A glutamine on a β-strand is the most distinctive residue of this site, because the starting minibinder reaches it from both its first helix and its tail loop. Around it lie tyrosines, small residues and several charged side chains. The target is a thioesterase domain-containing protein from Veillonella montpellierensis, possibly a single domain of it. All structures and binding effects here are computed and would need testing in the laboratory.

Target sequence: MNLLEGLDIQYARLEDDAFESCMKLGSFHAQPFGYLNGGATLAFAEIVGGMMSTAYLEQHRPDEKLMAVGQTVTAQHVNPKQSTGYLYAYGELIKHGKRTHVWSIRMVDENDQLISYITAVNAIIPRKG

Starting binder: MTEKRFKFLVWMHEDLAKRAEKYAEKGDYEKARIYAEQAEQVLKVIEGYLNGDDSDDVNVKIP

Computed backbone of the complex, before any changes:
């Protein structure tokens, strides 16, 4: 089982500059005391943010042969969550520059309680191939 | 399943159906078929819940 398979990420809505996604939680995502590992939340954010930046480039700059690469992911983990049920992500593209995308991602539980607030910065670079 | 999960699945079904239509319009019938099958799977889970099934998961992976 690779990382992407283990994270178990789904999506409900993918738009040019916004997304709604979730991660189904289980023992794979747990830290030793059974709480959701903050690192799993960061991996979730980086994967979806990268995919969304790539999709944005394909839609808005298709002839430039560009790719998005994760540059920085910053998280504020503000409430604990047990590693059960689902972690829901709401992302918005708050800046789309020539060389950078900045995504704001809110991670919430089943009751819309904020678990983590994330800023993901992707570098936009030429694709070699 | 929770109300939030139900709403998530409803939106997922709508998005997958829209993608199936988008790729069919582009002539990419293999992707169109894949998304249509995923939309049908999600719909069956929604319908199962309405009929008393307690399953709330789907086998739909991020692209």

Each candidate makes swaps in the running best binder, initially this starting design.

## Candidate 1: F8R, D15L

Together, F8R and D15L underperform the start in silico by a wide margin. Binder F8, in the first helix, normally nestles among target Q10, Y11, A12, E20, S21, C22 and Y88, while D15 touches target R13. No reliable pose emerges. Burying arginine's charge is a likely problem, although either swap could contribute.

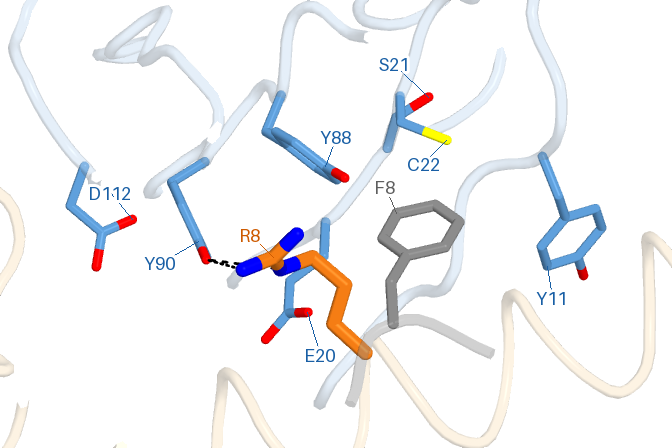
F8R near target Y11, E20, C22 and Y88, with the old side chain gray, the new one orange and target residues blue. Only one of the repeated predictions is pictured each time, with dashes for its possible hydrogen bonds; only those that persist from model to model count as bonds in the text.

## Candidate 2: F8S, V58H

F8S with V58H also heavily underperforms in silico. The binding arrangement becomes uncertain. Serine is probably too small to fill the ring's space, and histidine might disturb the tail, where binder V58 forms a backbone hydrogen bond with target Q10.

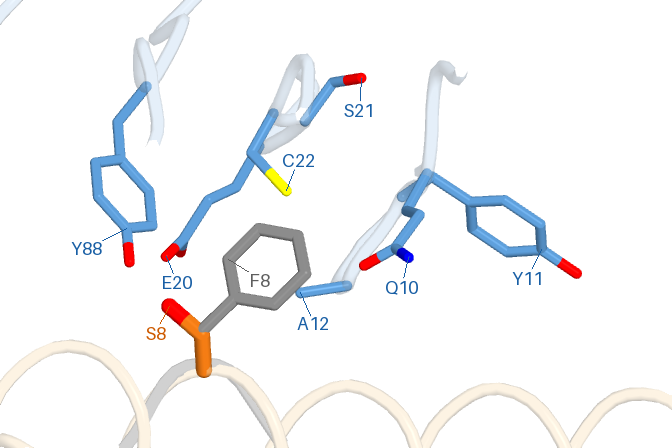
F8S laid onto the earlier design's pose, near target Q10, A12, C22 and Y88.

## Candidate 3: W11V, Q41E

W11V and Q41E greatly outperform the start in silico, giving a new running best. Binder W11 lay against target R13 and E20, whereas valine meets A12 and R13. A compact side chain may let the first helix settle more comfortably. Position 41, in the second helix, makes no lasting contact either way, but its contribution cannot be separated.

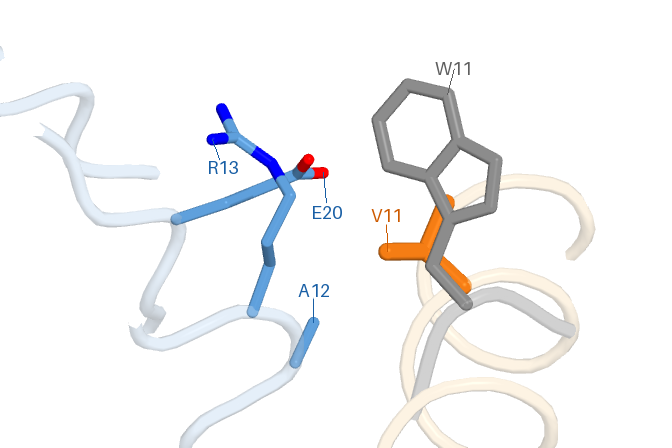
W11V beside target A12, R13 and E20.

## Candidate 4: N59D

N59D performs about level with the running best in silico and is not kept. Neither side chain at this tail position engages the target steadily. Binder R19 loses a hydrogen bond to the backbone of target L14, apparently at little cost.

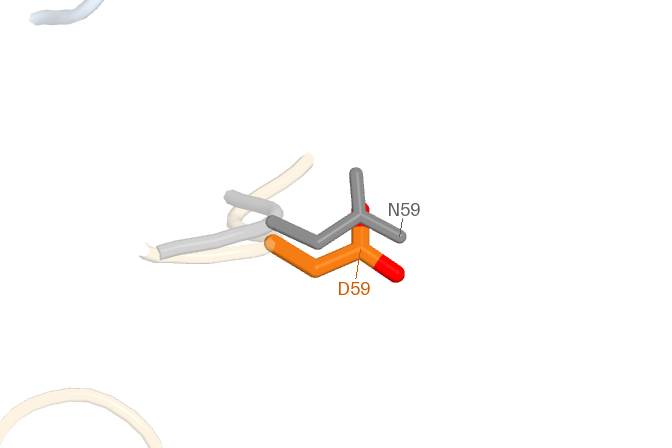
N59D, with no target residue close enough to draw.

## Candidate 5: R5L

With R5L, the binder underperforms sharply in silico. Arginine in the first helix hydrogen-bonds to target Q10 and Y86; leucine still touches Y86 but cannot supply either bond. Binder D57 also loses its bond to Q10, suggesting that R5 organizes a polar network joining helix, tail and target.

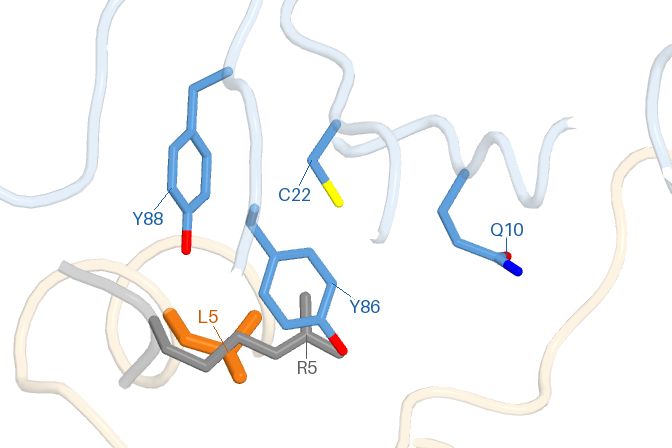
R5L among target Q10, C22, Y86 and Y88.

## Candidate 6: D15T, A17L

The pair D15T and A17L outperforms the running best in silico and replaces it. Where aspartate rested against target A12 and R13, threonine hydrogen-bonds to the A12 backbone, plausibly securing the helix to the strand. Binder L17 has no steady target contact, though leucine could help by supporting the fold.

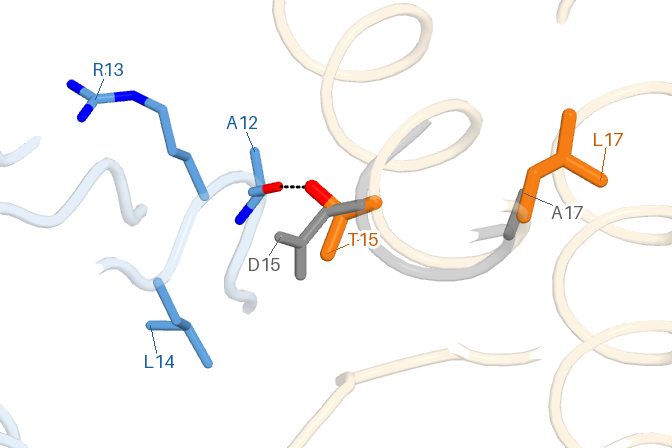
D15T and A17L, with target A12, R13 and L14.

## Candidate 7: K4Y

K4Y underperforms severely in silico. Lysine, early in the first helix, lies along target Y88, Y90, E110 and D112, hydrogen-bonding to Y90 and forming a salt bridge with D112. Tyrosine yields no dependable pose, perhaps because a rigid, neutral ring cannot replace a flexible chain with a positive tip.

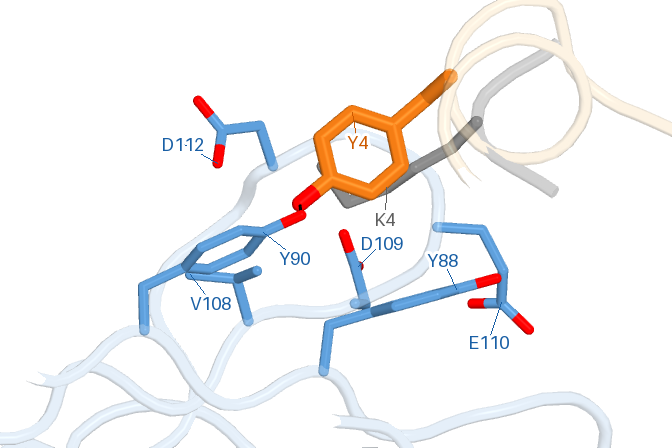
K4Y near target Y88, Y90, E110 and D112.

## Candidate 8: D56V, I62K

Combining D56V with I62K gives a candidate that underperforms in silico. Valine forfeits the tail's hydrogen bond from position 56 to target Y86, and binder D57 switches from target Q10 to Y86. Lysine only grazes target Y11, where isoleucine sat against Y11 and A12. Either loss could loosen the tail.

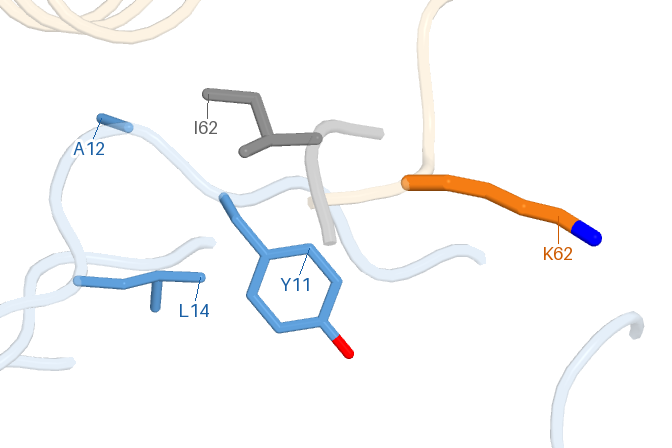
I62K beside target Y11, A12 and L14.

## Candidate 9: F8Y

On its own, F8Y underperforms the running best in silico. Tyrosine keeps most of the ring's neighbors and adds hydrogen bonds to the backbone of target Q10, A12 and C22, but loses contact with Y11. Those bonds may not repay the cost of crowding the space and stripping water from a hydroxyl.

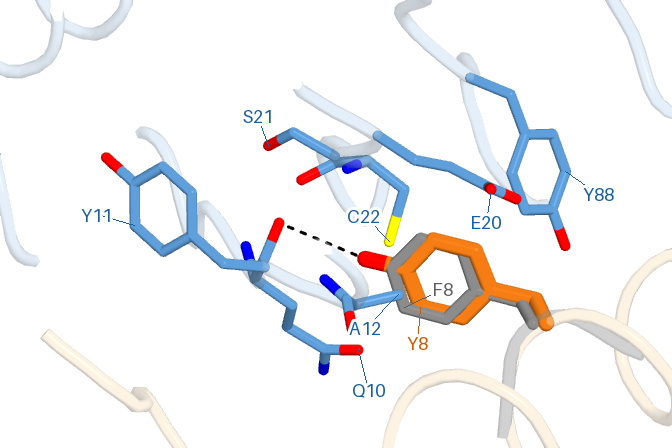
F8Y among target Q10, A12, C22 and Y88.

## Candidate 10: K4F, P63I

K4F together with P63I underperforms in silico. Phenylalanine keeps lysine's neighbors but lacks its hydrogen bond to target Y90 and salt bridge with D112. At the tail's end, isoleucine gives up proline's contacts with target Y11 and M51. Both ends of the binder lose interactions, so the cause remains ambiguous.

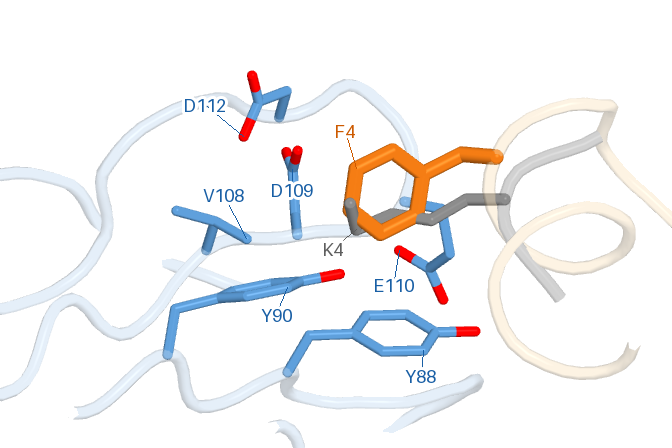
K4F near target Y88, Y90, E110 and D112.

## Candidate 11: R19I, D57K

The candidate carrying R19I and D57K underperforms in silico. Binder R19, in the first helix, only brushed target L14, and isoleucine makes no steady contact. The tail swap seems more consequential: aspartate hydrogen-bonded to target Q10 and paired with K24, whereas lysine does neither and could be repelled by K24.

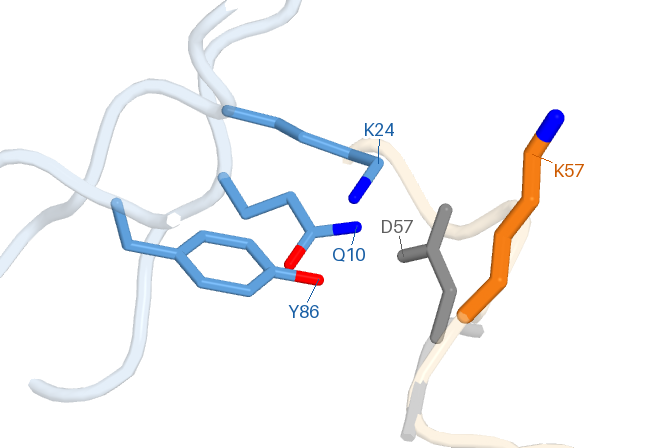
D57K with target Q10, K24 and Y86.

## Candidate 12: F8W, V58R

F8W and V58R markedly underperform in silico. The model cannot place this binder with confidence. Tryptophan may be too large for the space between target Q10, A12, C22 and Y88, although arginine could also disrupt the tail's backbone bond to Q10.

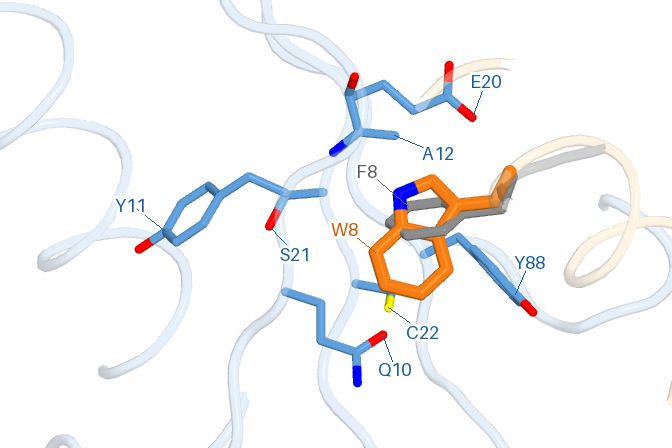
F8W laid onto the earlier design's pose, near target Q10, A12, C22 and Y88.

## Candidate 13: R5W, T15D

R5W paired with T15D underperforms by a large margin in silico. No trustworthy pose remains. Tryptophan is unlikely to reproduce arginine's bonds to target Q10 and Y86, and the return to aspartate removes the hydroxyl suited to the target's A12 backbone.

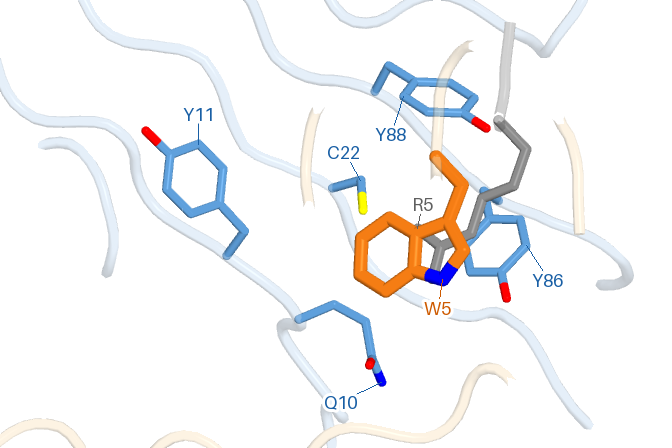
R5W near target Q10, Y86 and Y88.

## Candidate 14: K61T

K61T leaves performance essentially unchanged in silico and is set aside. Threonine gives up the tail lysine's salt bridge with target D8 and finds no replacement. That charge pair seems dispensable, perhaps because water competes well for it.

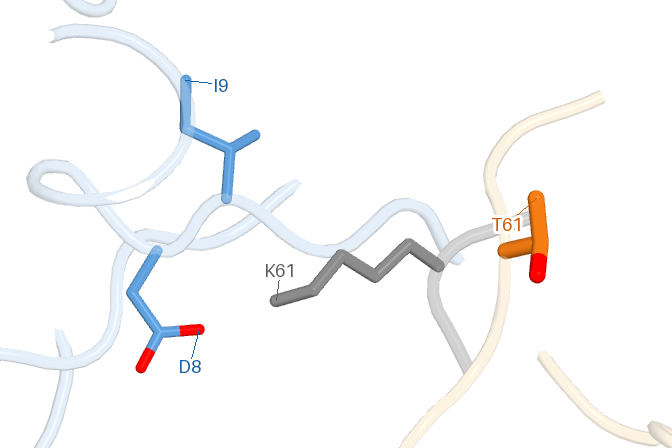
K61T beside target D8 and I9.

## Candidate 15: R5W, V58T

Coupled with V58T, R5W again underperforms drastically in silico. The pose is once more unresolved. Threonine resembles valine in shape and could in principle keep the backbone bond to target Q10, so losing binder R5 is the likelier cause.

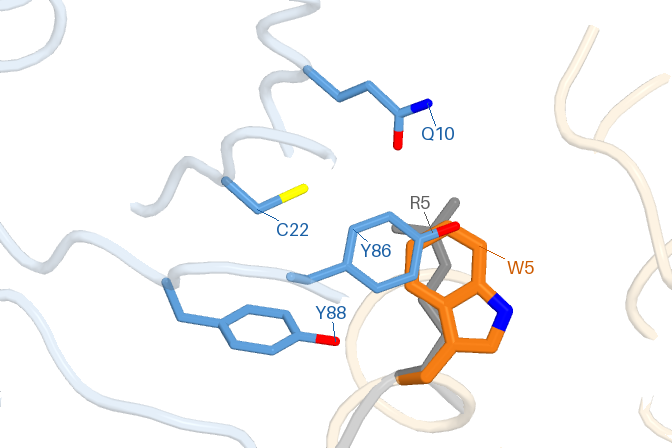
R5W laid onto the earlier design's pose, near target Q10, Y86 and Y88.

## Candidate 16: S55K

S55K outperforms the running best in silico and is carried forward. Neither serine nor lysine at this loop position touches the target steadily, so the contacts do not explain the gain. The positive charge might stabilize the binder's acidic tail.

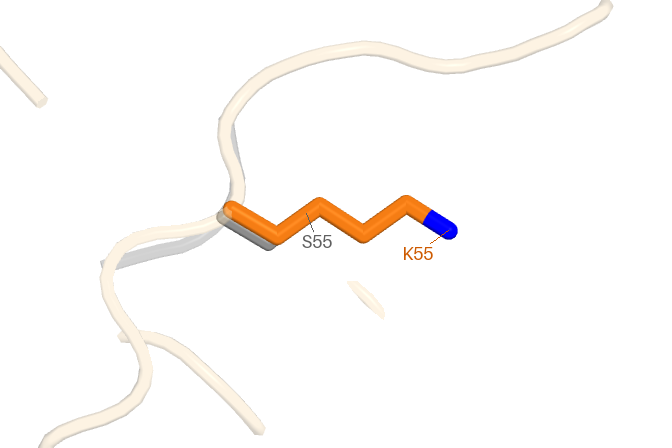
S55K, with no target residue within drawing range.

## Candidate 17: K4E, R19L

With K4E and R19L, the design underperforms steeply in silico. Glutamate still hydrogen-bonds to target Y90, but places a negative charge beside D112, where lysine formed a salt bridge. This reversal probably matters more than the loss of binder R19's faint contact with target L14.

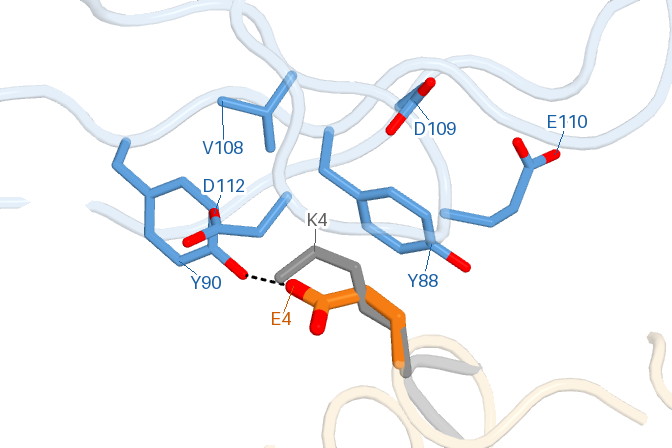
K4E near target Y88, Y90, E110 and D112.

## Candidate 18: R5L, P63K

R5L with P63K strongly underperforms in silico. Leucine again lacks the hydrogen bonds to target Q10 and Y86, and binder D57 and D56 lose theirs too. Lysine abandons proline's contacts with target Y11 and M51, but R5L alone already causes a large drop.

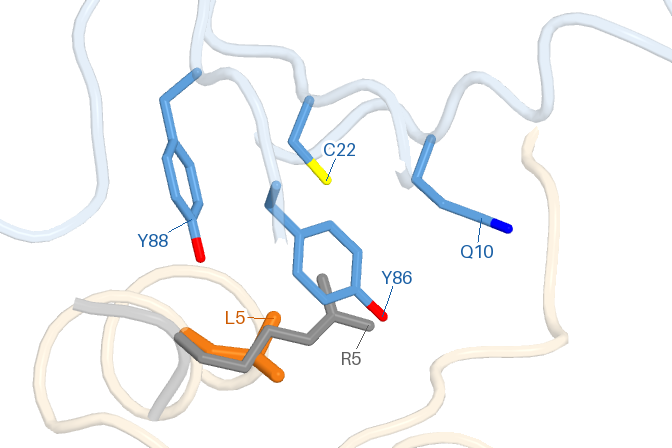
R5L with target Q10, C22, Y86 and Y88.

## What the predictions favor

The best design overall is candidate 16, carrying W11V, D15T, A17L, Q41E and S55K. It far outperforms the start in silico, with a confidently predicted interface.

Final binder: MTEKRFKFLVVMHETLLKRAEKYAEKGDYEKARIYAEQAEEVLKVIEGYLNGDDKDDVNVKIP

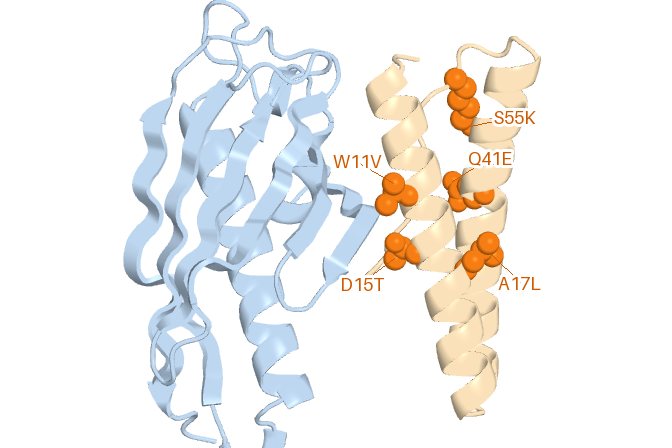
The final complex, with the target pale blue, the binder pale orange and side chains that differ from the start as orange spheres.

The predictions favor an interface carried by binder K4, R5 and F8. Position 4 suits a flexible, positive side chain reaching target Y90 and D112, position 5 an arginine bonding to Q10 and Y86, and position 8 a plain phenyl ring. Further along the helix, compact V11 and hydrogen-bonding T15 appear to suit target A12, although each arrived with another swap.

In the tail, the models favor keeping D56 and D57 near target Y86, Q10 and K24, the V58 backbone bond to Q10, and nonpolar I62 and P63 against Y11, though only paired swaps support this. Lysine at 55 helps, while 59 and 61 tolerate the swaps tried. The changes to avoid are acidic or aromatic residues at 4, hydrophobic replacements at 5, a positive charge at 57, and anything smaller, larger or more polar at 8.